Side-chain swaps in a minibinder for adenosylcobinamide kinase

The target was adenosylcobinamide kinase from Eubacteriales, possibly a single domain of it: MIALVTGGAASGKSEYAESLACRWGDGPRIYLATMEARDGESLSRVDRHRRARAGKGFCTVECPRDLERLSIPSGSTVLLECLTNLLANEMYPQGDFIPDPTGKILAELEHLLERAAHLVVVSGEVFSQPAPEGMEAYLFALGTLHRELARRADLVVESVYGIPVYGKCPKGWVE

The starting binder had 75 residues: QRPPLGPPADEEEFQKIFEKQLAKAKKIVANGGDEEDEEELEEELAEEIEDVDEDQRIAMLIALRAMLRHLRSRR

The site centred on the target's helical stretch from Met135 to Arg152, with Leu106 and Glu110 on a neighbouring helix and further contacts on nearby strands and loops. The binder met it with an N-terminal loop and its first and third helices. All structures were computed rather than measured, as was every gain, loss or tie in binding. Each round modified the best design so far, called the template.

Round 1 made the swap Pro4Gln in the binder's N-terminal loop, where the proline only grazed the target's Glu110, Arg151 and Arg152. Predicted binding trailed that of the template. No reliable pose emerged, and the faint original contacts did not explain the loss.

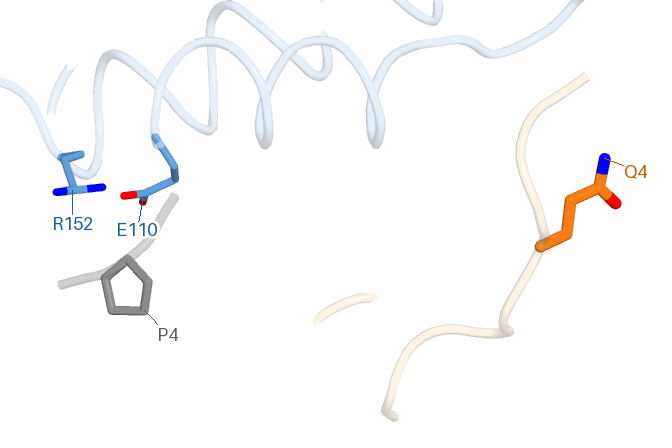
Pro4Gln laid onto the template's pose near Glu110 and Arg152, with the old side chain gray, the new one orange and target residues blue. Here and below, any dashes link polar atoms that lie close in one sampled model; some don't hold up in repeat predictions, and the text doesn't count them.

Round 2 tried Pro7Arg in the same loop, replacing a proline that brushed the target's Glu148. The variant was predicted to be looser than the template. It could not be placed with confidence, despite offering a charge opposite to the glutamate's. Proline may have helped shape the loop.

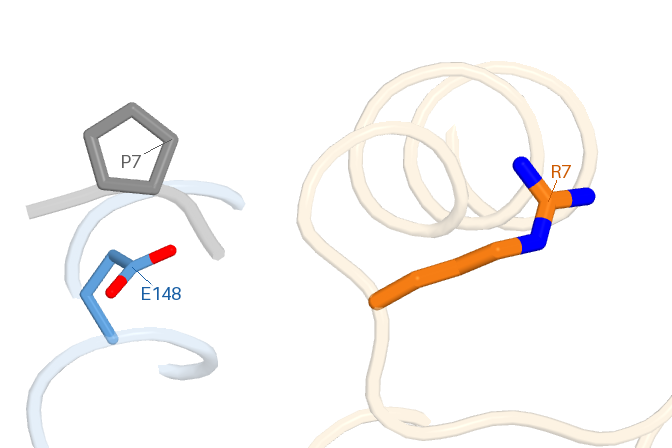
Pro7Arg laid onto the template's pose beside the target's Glu148.

Round 3 tested Leu5His. This loop leucine lay against the target's Leu106, Leu109, Leu149 and Arg152, and made a backbone hydrogen bond with Glu110. The mutant was expected to bind less avidly than the template. Its pose was uncertain; a polar ring probably suited the leucine-lined patch poorly.

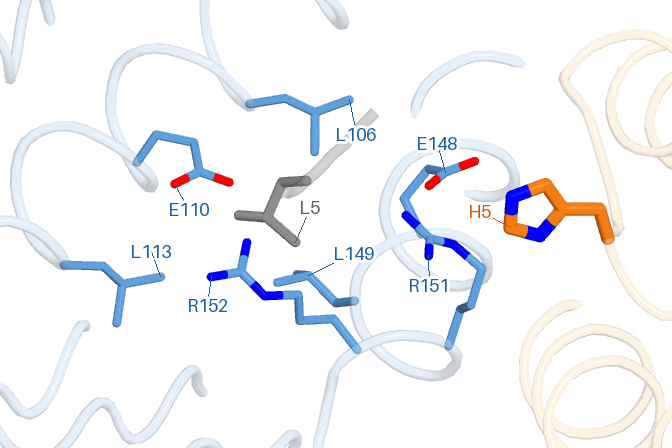
Leu5His laid onto the template's pose among the target's Leu106, Glu110, Leu149 and Arg152.

Round 4 replaced the same leucine, with the same contacts, through Leu5Tyr. With tyrosine in place, computed binding fell. Again there was no dependable pose. Burying a hydroxyl among leucines may have been costly.

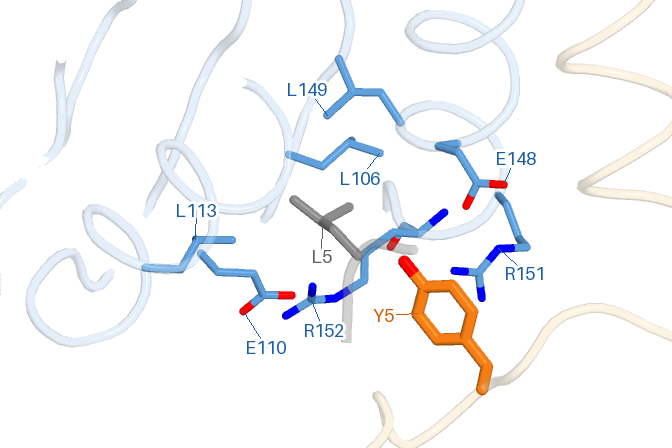
Leu5Tyr laid onto the template's pose among the target's Leu106, Glu110, Leu149 and Arg152.

Round 5 made His70Gln in the third helix, where the histidine rested on the target's Val126, Leu139 and Leu142. The swap was predicted to reduce affinity. The model settled on no clear pose. A flexible, polar amide plausibly covered these nonpolar residues less well than a ring.

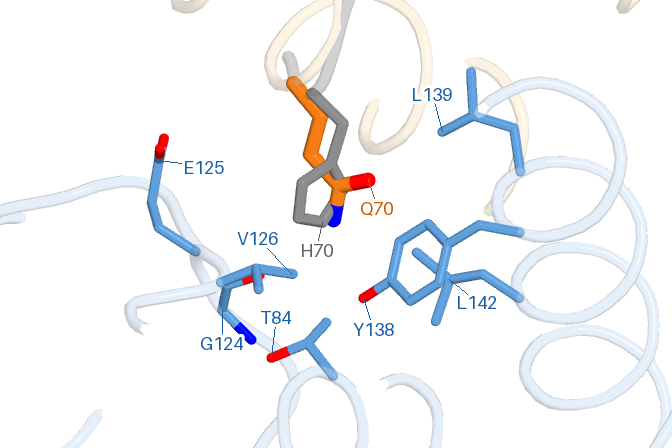
His70Gln laid onto the template's pose near the target's Val126, Leu139 and Leu142.

Round 6 tried Ala59Phe, also in the third helix, at an alanine tucked against the target's Arg147 and Ala150. Modelled binding fell short of the template's. No trustworthy complex resulted, perhaps because the helices lay too close there for a large side chain.

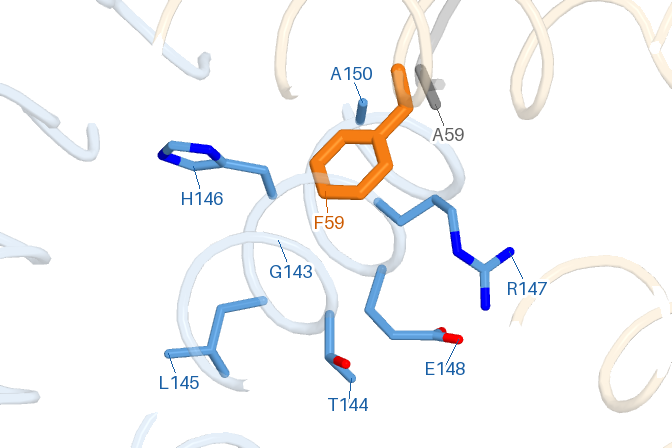
Ala59Phe laid onto the template's pose by the target's His146, Arg147 and Ala150.

Round 7 returned to the proline skimming the target's Glu110, Arg151 and Arg152, with Pro4Gly. This variant was predicted to be looser than the template. Its placement was unresolved. Glycine may have made the loop too mobile, though the contacts offered no explanation.

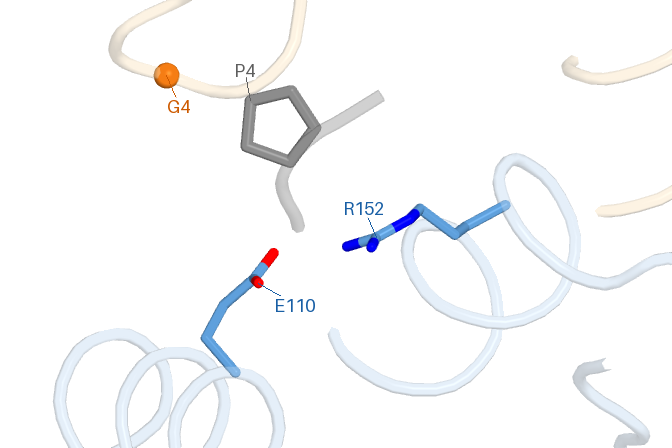
Pro4Gly laid onto the template's pose near the target's Glu110 and Arg152.

Round 8 tested Leu22Phe in the first helix, where the leucine touched the target's Leu139 and Phe140. The mutant was expected to bind more avidly and became the template. Phenylalanine kept both contacts and reached the target's Glu136, while the binder's Phe14 lost touch with Arg147. Broader coverage may have helped in this particular template.

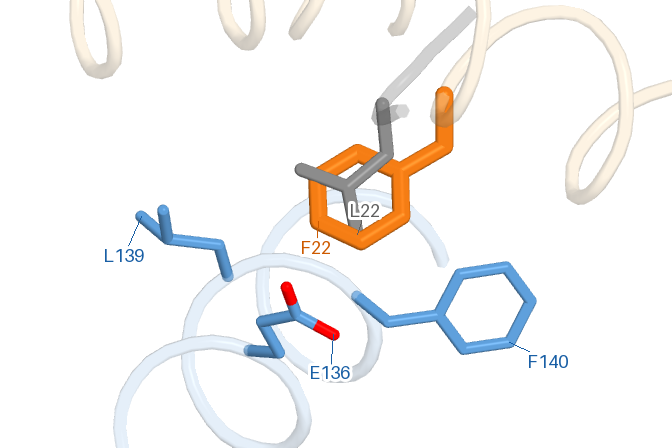
Leu22Phe with the target's Glu136, Leu139 and Phe140.

Round 9 combined His70Phe and Arg74Gln in the third helix. The histidine then lay on the target's Val126 and Leu142, and the arginine on Met135. With both swaps in place, predicted binding rose sharply, and the pair was carried forward. The pose shifted. Phe70 met the target's Val126, Pro130, Met135 and Leu139, while Gln74 stayed on Met135 and hydrogen-bonded to Gln129. The binder's Pro8 gained contact with the target's Thr144 and Glu148, and its Phe14 regained Arg147, though other first-helix contacts were lost. A nonpolar ring plausibly suited this greasy patch, but neither swap could be credited alone.

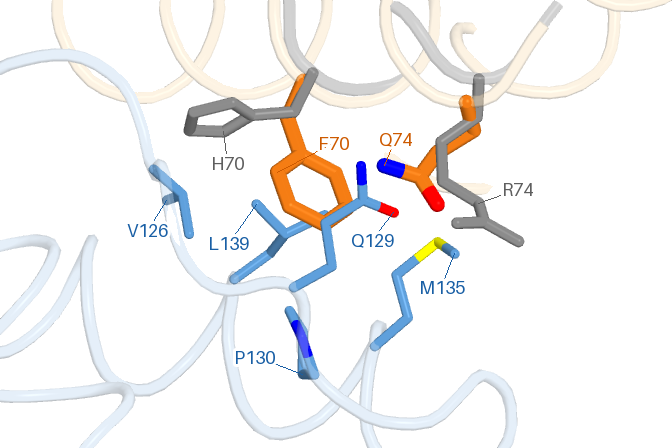
His70Phe and Arg74Gln, with the old binder laid onto the new pose, beside the target's Val126, Gln129, Met135 and Leu139.

Round 10 paired Leu5Phe with Arg69Asn. The loop leucine sat on the target's Leu106, Leu109, Glu148, Leu149 and Arg152, and the third-helix arginine on Gly7 and Gly8. The pair was predicted to roughly preserve affinity, so the template stood. Phe5 kept the leucine's contacts and also leaned on Glu110, whereas Asn69 had no lasting partner. Set beside histidine and tyrosine, this suggested that polarity mattered more than size at position 5, although the template had changed and the paired effects might have cancelled.

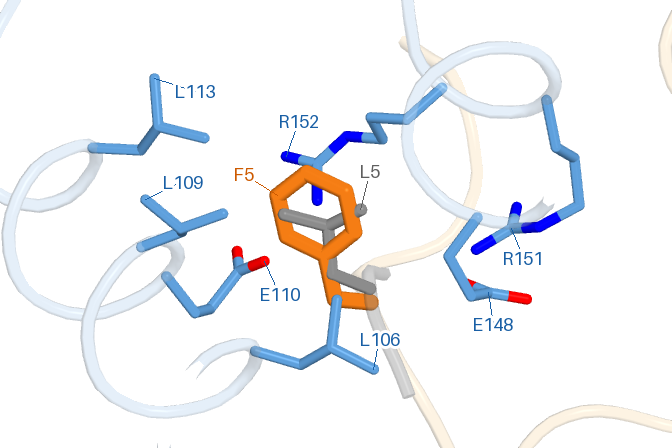
Leu5Phe among the target's Leu106, Leu109, Glu110 and Arg152.

Round 11 made Ile58Thr in the third helix, where the isoleucine touched the target's Gly167. Predicted binding resembled that of the template, which was retained. Threonine kept the contact and hydrogen-bonded to the glycine's backbone, perhaps just offsetting the lost nonpolar surface.

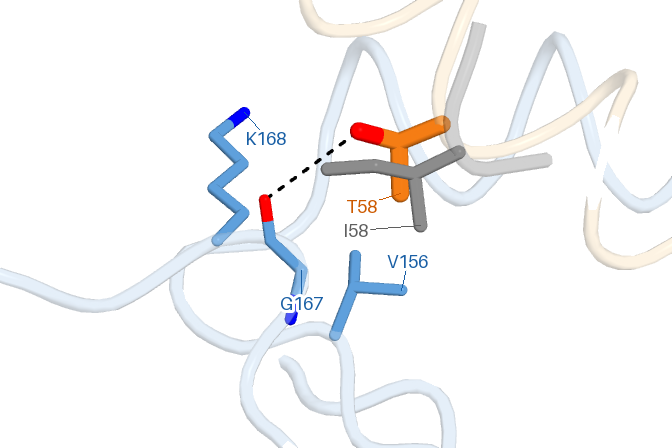
Ile58Thr near the target's Val156, Gly167 and Lys168.

Round 12 combined Phe18Tyr and Ile62Ala. The first-helix phenylalanine covered the target's Glu136, Leu139 and Phe140, and the third-helix isoleucine touched Thr6. The variant was predicted to be much looser and was set aside. The binder took a different pose, with Tyr18 against the target's Ser71, Ile72 and Pro73, hydrogen-bonded to the Ser71 backbone, and Ala62 hardly reaching Cys59, Thr60 and Val61. The added hydroxyl, the shortened side chain or both may have undermined the original fit.

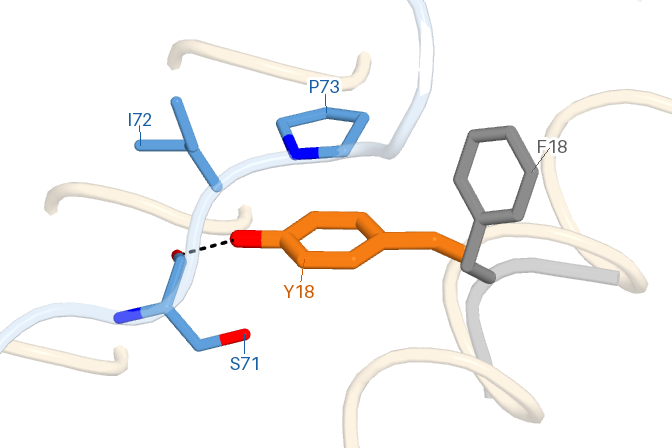
Phe18Tyr, with the old binder laid onto the new pose, by the target's Ser71, Ile72 and Pro73.

Round 13 tried Pro4Arg, the loop proline now resting on the target's Glu110. The mutant was expected to bind about as well as the template and was not adopted. Arginine kept that contact and formed salt bridges with Glu110 and Glu114. These may have compensated for losing proline's stiffness in a way glutamine and glycine could not, though those were tested in an earlier template.

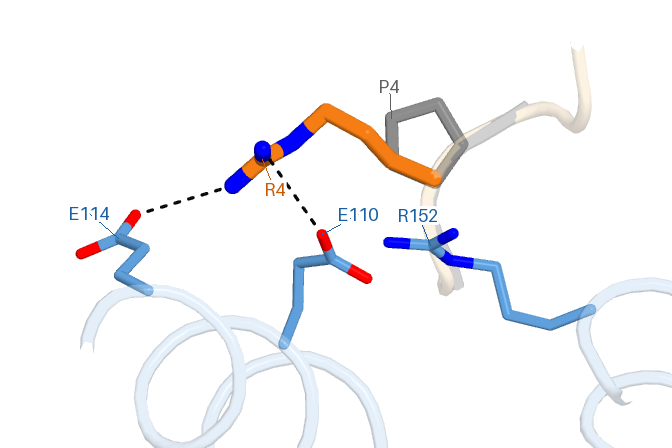
Pro4Arg with the target's Glu110, Glu114 and Arg152.

Round 14 tested Ala63Gln in the third helix, where the alanine scarcely reached the target's Gly143 and His146. With glutamine in place, computed binding rose, and the variant became the template. Gln63 lay against the target's Leu142 and Gly143 and hydrogen-bonded to His146 and the Leu139 backbone. It probably filled a gap while finding partners for its amide, outweighing small contact losses at the binder's Pro8 and Gln56.

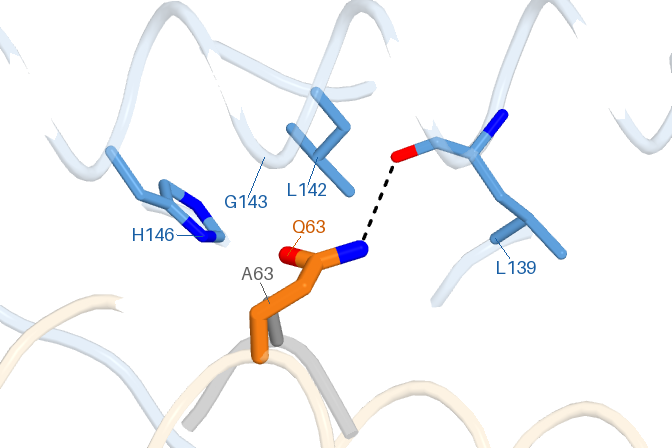
Ala63Gln with the target's Leu139, Leu142, Gly143 and His146.

Round 15 paired Ala59Leu with Arg69Phe, both in the third helix. The alanine touched the target's His146 and Arg147, while the arginine lay on Gly8 and now formed salt bridges with Glu125 and Glu158. The pair was predicted to reduce affinity greatly and was dropped. Leu59 met the target's Leu4 and His146, and Phe69 only grazed Phe127, leaving the salt bridges broken. The binder's Asp55 and Gln56 also left the target's Arg151. Crowding at position 59 would agree with round 6, but the lost charge may also have mattered.

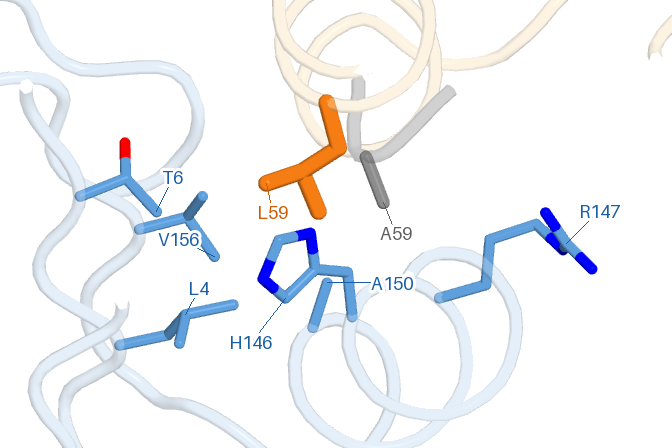
Ala59Leu among the target's Leu4, His146, Arg147 and Ala150.

Round 16 made Phe22Ala, removing the first-helix ring that lay on the target's Glu136 and Leu139. Predicted binding resembled that of the template, which stayed. Ala22 had no persistent contact, but the binder's Lys26 gained a salt bridge with Glu136, and its Glu19 no longer sat near that like charge. These changes may have compensated, or the ring may have mattered less since the pose shifted.

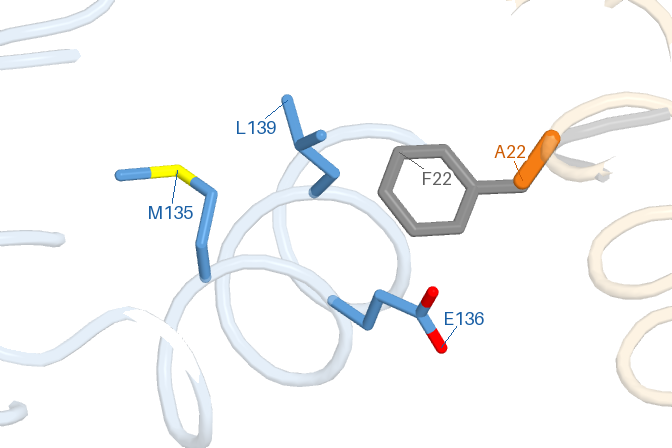
Phe22Ala near the target's Met135, Glu136 and Leu139.

The best design, predicted to bind far better than the start and with a confidently modelled interface, carried Leu22Phe, Ala63Gln, His70Phe and Arg74Gln: QRPPLGPPADEEEFQKIFEKQFAKAKKIVANGGDEEDEEELEEELAEEIEDVDEDQRIAMLIQLRAMLRFLRSQR

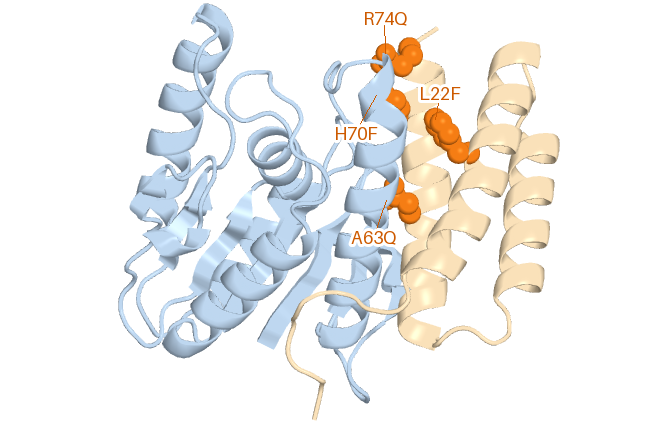
The final complex, with the target pale blue, the binder pale orange and the side chains that differ from the start as orange spheres.

The predictions favored nonpolar side chains on the target's greasy patches: leucine, or possibly phenylalanine, at binder position 5 against Leu106 and Leu149, and phenylalanine at 70, tested together with Gln74, against Val126, Met135 and Leu139. Between the helices they favored a small residue at 59 and a hydrogen-bonding glutamine at 63. The binder's Phe18 and Ile62 seemed worth keeping, though they were only changed together. Salt bridges ran from its Arg2, Glu11, Asp55, Arg65 and Arg69 to the target's Asp154, Arg147, Lys168, Glu158 and Glu125, but their individual worth was not established. In the later templates, position 22 tolerated alanine, 58 threonine and 4 arginine. The predictions argued against polar rings at 5, glutamine at 70, bulk at 59, glutamine or glycine at 4, and arginine at 7.